User: The target is the transcription regulator AsnC/Lrp ligand binding domain-containing protein.

Target sequence: MVKSCILVNCKLLKTKKVVDLAKKQPGVKQVFPVHGRWDIAISTDDLDLKSIAEIGMTIYKAEGVEIVETLVGYPEG

Starting antibody Fv, each chain numbered sequentially: VH: QVQLVQSGAEVKKPGASVKVSCKASGYTFTDYSMHWVRQAPGQGLEWVGWIRPYNGYTFYAQKFRGRVTMTRDTSISTAYMELSRLRSDDTAVYYCARDNERHTISGGGFDPWGRGTLVTVSS VL: QAVLTQPPSVSGAPGQRVTISCTGSSSNIGADTEVHWYQQLPGTAPKLLIYENNKRPSGVPDRFSGSKSGTSASLAITGLQAEDEADYYCQSIDFNNKVEVFGGGTQLTVL

Expert: All structures and binding effects here are computed predictions, not experimental measurements.

User: Heavy-chain Y54 in CDR-H2 hydrogen-bonds to target E54, and heavy-chain R102 in CDR-H3 grazes target K61. Is Y54T/R102E predicted to weaken binding?

Expert: Yes, greatly, and the mutant has no reliable modelled pose. Losing the ring or reversing the charge could be responsible, but the effects cannot be separated. The starting design remains the running best.

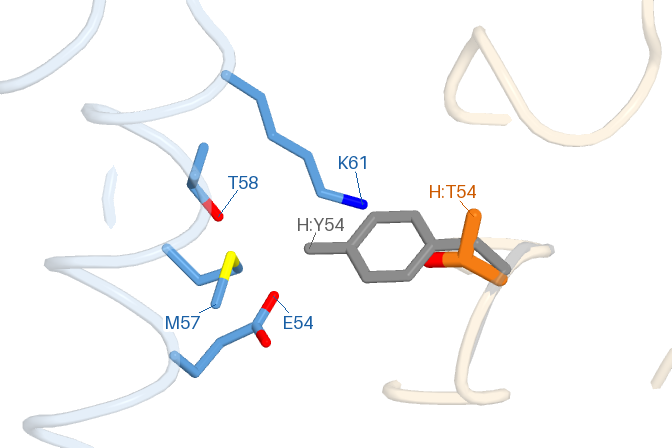
Heavy-chain Y54T overlaid on the earlier pose, with the old side chain gray, the new one orange, and target E54, M57, T58 and K61 blue. Dashes in these pictures mark polar contacts in a single prediction; the text follows the consensus of the predictions, so the two can differ.

User: Heavy-chain N55 in CDR-H2 also hydrogen-bonds to target E54. State how N55S alters the interaction.

Expert: The predicted interaction is greatly diminished, with no dependable pose. Serine is shorter but can still hydrogen-bond, so the cause in this background is unclear.

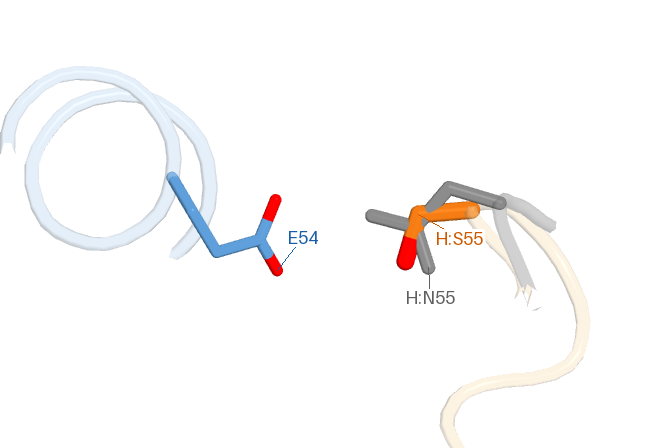
Heavy-chain N55S overlaid on the earlier pose beside target E54.

User: In CDR-H3, heavy-chain R102 brushes target K61, while heavy-chain G108 has no consistent target contact. Might R102K/G108H be expected to bind more poorly?

Expert: Yes, far poorer binding is expected, and the placement is uncertain. Lysine preserves the charge and histidine might crowd the loop, but neither substitution can be singled out.

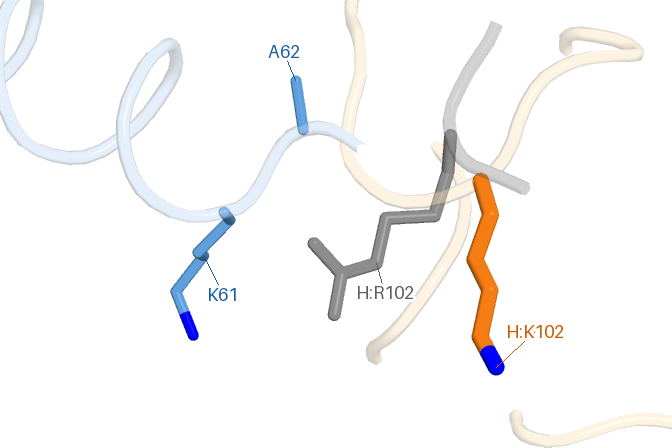
Heavy-chain R102K with target K61 and A62.

User: Light-chain I93 in CDR-L3 rests against target K24. Does I93Q give better predicted affinity than the running best?

Expert: No, much poorer predicted affinity, without a trustworthy pose. Isoleucine probably suits the hydrocarbon stretch of that lysine better than a polar amide does.

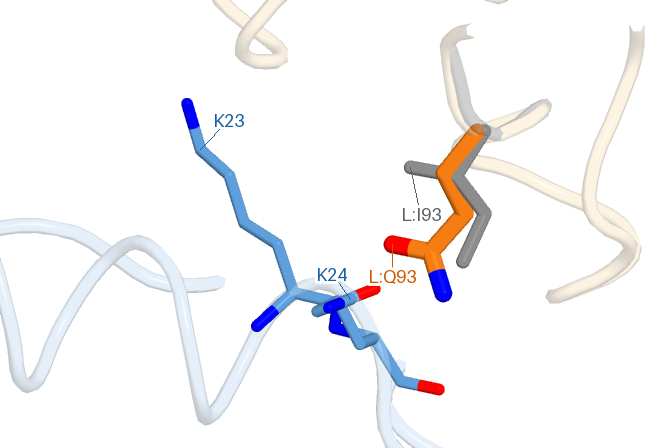
Light-chain I93Q overlaid on the earlier pose near target K23 and K24.

User: Heavy-chain T104 in CDR-H3 just reaches target E63. Is T104Y predicted to bind less well than the running best?

Expert: No, it is predicted to bind better, and becomes the running best. The tyrosine lightly contacts target L21, T58 and A62. Its ring may cover this partly nonpolar patch better, though such faint contacts are only a partial explanation.

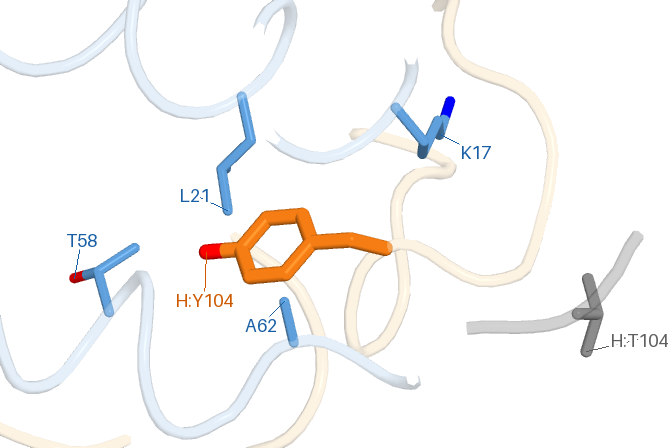
Heavy-chain T104Y with target K17, L21, T58 and A62, the old binder overlaid on the new pose.

User: In the same loop, heavy-chain G107 skims target K17, and heavy-chain G108 has no steady partner. Is G107K/G108T predicted to weaken binding?

Expert: Yes, severely, and no reliable pose emerges. The loop may need glycine's flexibility, or the added lysine may repel target K17.

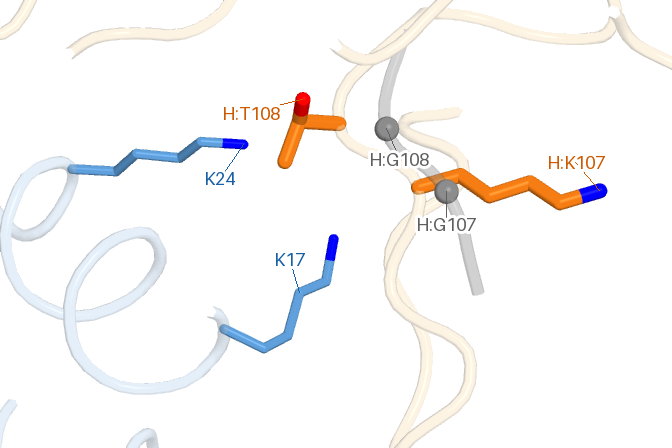
Heavy-chain G107K/G108T overlaid on the earlier pose near target K17 and K24.

User: Light-chain E34 in CDR-L1 lies close to the similarly charged target D20. State how E34D alters the interaction.

Expert: The modelled interaction is sharply diminished, and the pose is unresolved. Aspartate keeps the negative charge with less reach, perhaps too little to benefit from nearby target lysines.

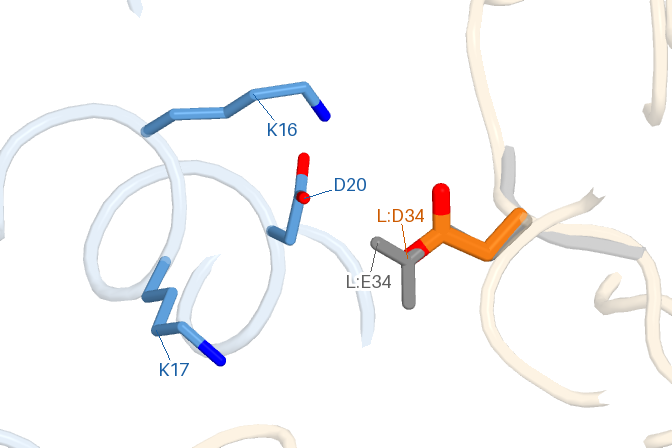
Light-chain E34D with target K16, K17 and D20.

User: Heavy-chain E101 in CDR-H3 only grazes target K17 in the running best. Might E101W be expected to bind more poorly?

Expert: Yes, much poorer binding is expected, with no convincing pose. In the starting design this glutamate forms salt bridges with target K17 and K24, so a bulky neutral ring plausibly sacrifices useful charge attraction.

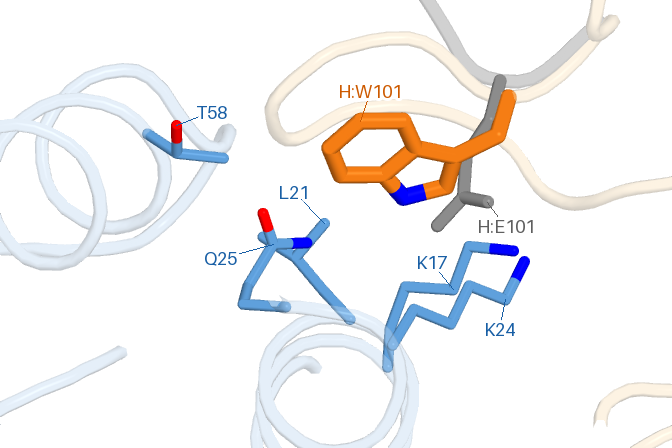
Heavy-chain E101W overlaid on the earlier pose among target K17, L21, K24, Q25 and T58.

User: Light-chain D32 in CDR-L1 lightly contacts target D20 and K23. Does D32E give better predicted affinity than the running best?

Expert: No, predicted affinity is about equal, so the aspartate stays. The glutamate makes a backbone hydrogen bond with target K16. Either acid apparently suits this lysine-rich neighbourhood.

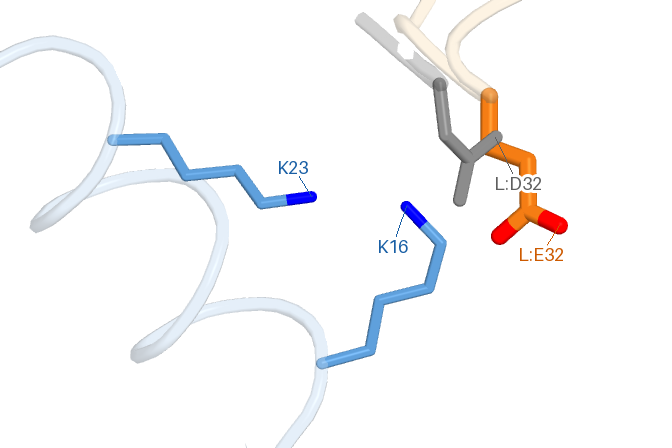
Light-chain D32E with target K16 and K23.

User: Heavy-chain H103 in CDR-H3 brushes target K61 and A62, and light-chain F95 in CDR-L3 lies against target K23. Is H103N/F95L predicted to bind less well than the running best?

Expert: No, it is predicted to bind better, and both substitutions are carried forward. Heavy-chain N103 settles against target K61, and light-chain L95 against target K24. Light-chain E34 gains a salt bridge to target K24, while light-chain K98 loses its packing against target K23. The smaller side chains may let the loops fit more closely, but neither can take the credit alone.

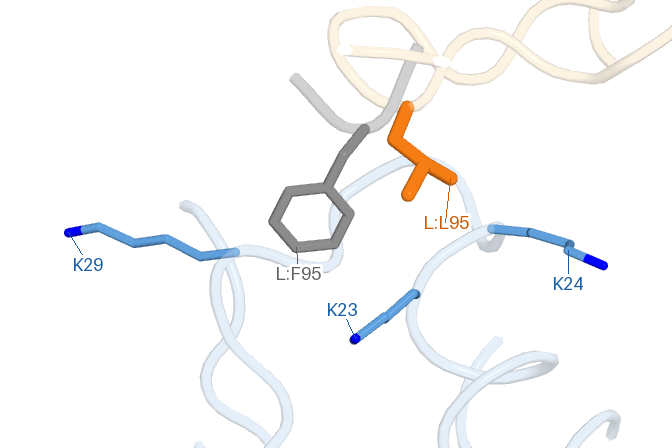
Light-chain F95L with target K23, K24 and K29.

User: Light-chain K98 in CDR-L3 hydrogen-bonds to the backbone of target K23 and V28 and lies along target K24, Q25 and P26. Is K98N predicted to weaken binding?

Expert: Yes, by a wide margin. Asparagine retains only the bond to target K23 and the packing against P26. Light-chain D32 loses a salt bridge to target K16 and light-chain L95 its packing against target K24, although heavy-chain Y104 gains contact with target T58. Lysine's length seems necessary to span this target loop.

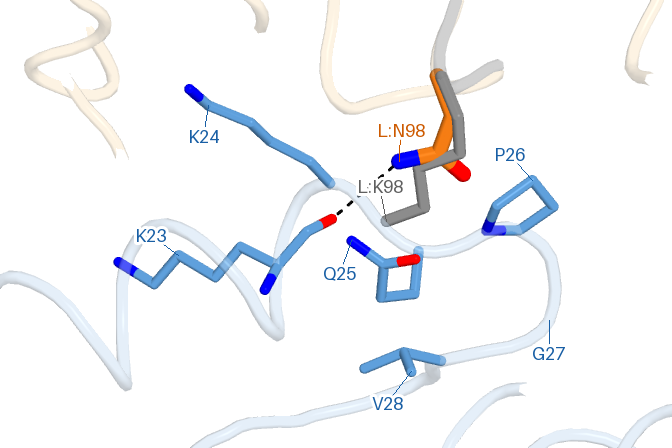
Light-chain K98N with target K23, K24, Q25, P26, G27 and V28.

User: Heavy-chain W50 in CDR-H2 sits against target P26. State how W50Y alters the interaction.

Expert: The predicted interaction is diminished. Tyrosine scarcely reaches target P26, and heavy-chain Y104 loses its packing against target K61. Tryptophan's broader ring probably covers the proline better.

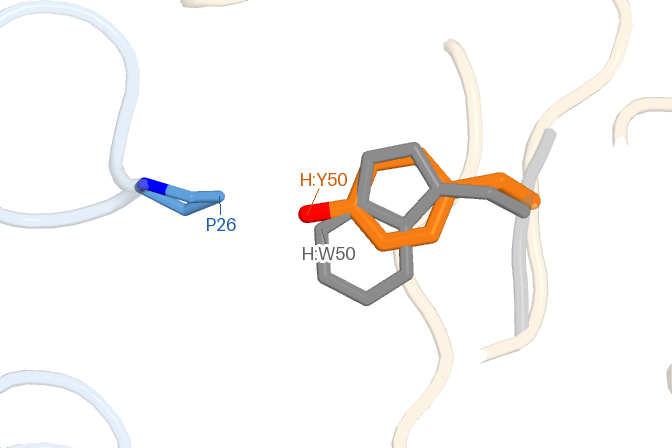
Heavy-chain W50Y with target P26.

User: Heavy-chain N55 still hydrogen-bonds to target E54. On the current running best, might N55S be expected to bind more poorly?

Expert: No; it is expected to bind better, and joins the running best. Serine keeps the bond to target E54, and heavy-chain Y57 gains packing against target S51. The same substitution fares far worse in the starting design, so the intervening CDR-H3 and CDR-L3 changes may create a fit that favors the shorter side chain.

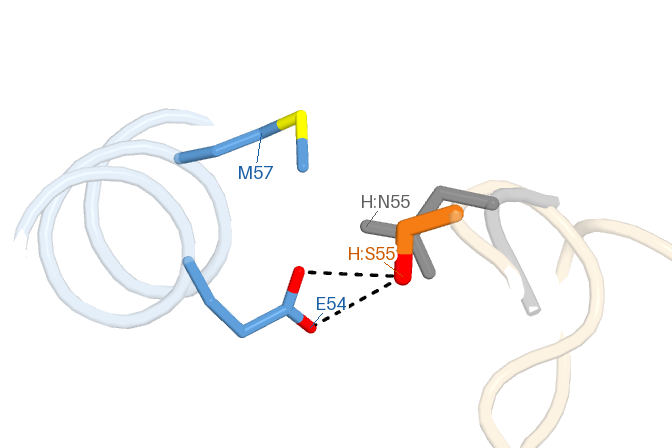
Heavy-chain N55S with target E54 and M57.

User: Heavy-chain Y57 in CDR-H2 hydrogen-bonds to target S51 and rests against target S51 and E54. Does Y57E give better predicted affinity than the running best?

Expert: No, far poorer predicted affinity. The glutamate still contacts target E54, bringing like charges together. Heavy-chain R52 loses its salt bridge to that residue, and light-chain K98 its packing against target P26. Repulsion is a likely cause.

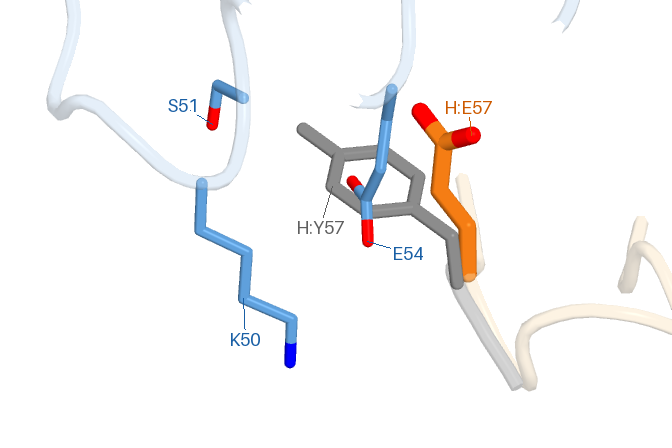
Heavy-chain Y57E with target K50, S51 and E54.

User: Heavy-chain Y57 contacts target S51 and E54, while heavy-chain I105 in CDR-H3 leans on target A62. Is Y57R/I105G predicted to bind less well than the running best?

Expert: Yes, it is predicted to bind less well. Arginine keeps the packing, forms a salt bridge with target E54 and hydrogen-bonds to the backbone of target P26, while glycine only grazes target L21 and K24. Heavy-chain S55 gains a backbone hydrogen bond with target K50, but heavy-chain R52 loses its bond to target T58. Lost isoleucine packing may outweigh the gains, though either substitution could be responsible.

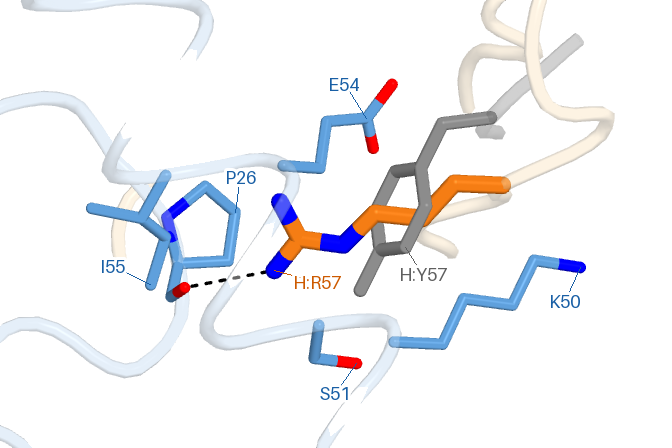
Heavy-chain Y57R with target P26, K50, S51, E54 and I55.

User: Heavy-chain R52 in CDR-H2 hydrogen-bonds to target Q25 and T58 and forms a salt bridge with target E54. Is R52Y predicted to weaken binding?

Expert: Yes, drastically, leaving no reliable pose. Tyrosine lacks the positive charge and probably cannot link the target's loop and helix as arginine does.

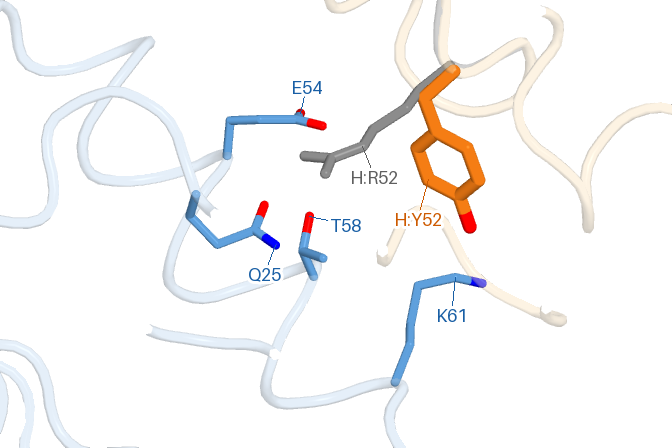
Heavy-chain R52Y overlaid on the earlier pose near target Q25, E54, T58 and K61.

User: Heavy-chain Y54 now lies against target M57 and K61, and heavy-chain I105 against target A62. State how Y54F/I105M alters the interaction.

Expert: It leaves the predicted interaction essentially unaltered, so the running best stays. Phenylalanine packs against target M57 but no longer K61, while methionine reaches target K17 as well as A62. A loss and a gain may cancel.

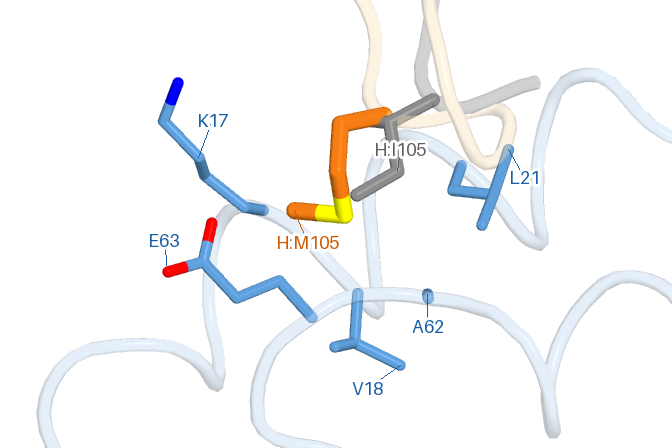
Heavy-chain I105M with target K17, V18, L21, A62 and E63.

User: Given that heavy-chain Y54 contacts target M57 and K61, might Y54F alone be expected to bind more poorly?

Expert: Yes, far poorer binding is expected, with no dependable pose. This suggests that the hydroxyl matters, and that heavy-chain I105M compensates for its absence in the double mutant.

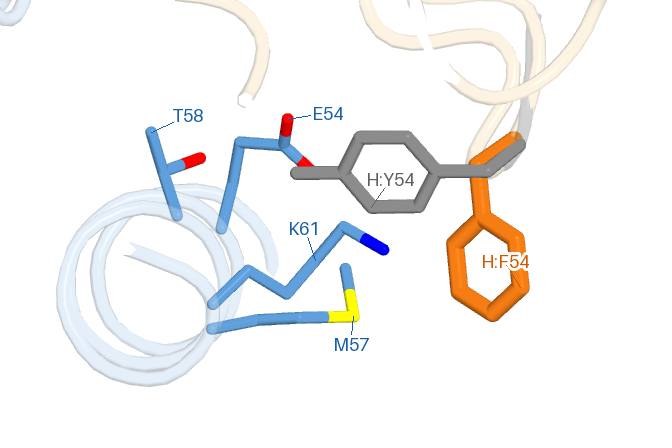
Heavy-chain Y54F overlaid on the earlier pose near target E54, M57, T58 and K61.

User: Which design is best overall, and what does this target want from a binder?

Expert: The best carries heavy-chain N55S/H103N/T104Y and light-chain F95L. It is predicted to bind far better than the start, with a confidently modelled interface.

Its sequence: VH: QVQLVQSGAEVKKPGASVKVSCKASGYTFTDYSMHWVRQAPGQGLEWVGWIRPYSGYTFYAQKFRGRVTMTRDTSISTAYMELSRLRSDDTAVYYCARDNERNYISGGGFDPWGRGTLVTVSS VL: QAVLTQPPSVSGAPGQRVTISCTGSSSNIGADTEVHWYQQLPGTAPKLLIYENNKRPSGVPDRFSGSKSGTSASLAITGLQAEDEADYYCQSIDLNNKVEVFGGGTQLTVL

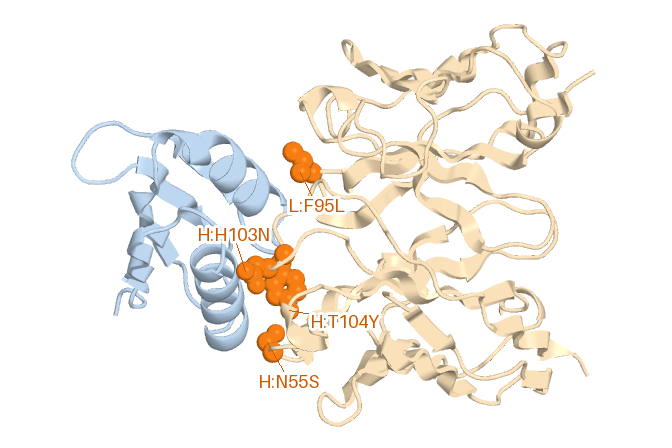
The whole final complex, with the target pale blue, the binder pale orange and side chains that differ from the start as orange spheres.

The predictions favor a binder that holds both the target's K23 to V28 stretch and its helix from S51 to K61. Along the first, they favor broad aromatic rings at heavy-chain W50 and F59 against target P26, nonpolar side chains at light-chain I93 and L95 against the target's lysines, and the long light-chain K98 reaching the target backbone.

On the helix, they favor the positive heavy-chain R52 and, alongside the other retained substitutions, the small polar heavy-chain S55 as partners for target E54. Tyrosines at heavy-chain 54, 57 and 104 cover this surface, with heavy-chain N103 and I105 meeting target K61 and A62. Acids at light-chain 32 and 34 and heavy-chain 101 appear to complement target K16, K17 and K24.

The predictions disfavor an acid beside target E54, shorter side chains at light-chain 34 or 98, a polar residue at light-chain 93 and a smaller ring at heavy-chain 50. They also disfavor removing the heavy-chain Y54 hydroxyl on its own. Replacing heavy-chain G107 or G108 looks risky too, although that evidence comes only from double mutants.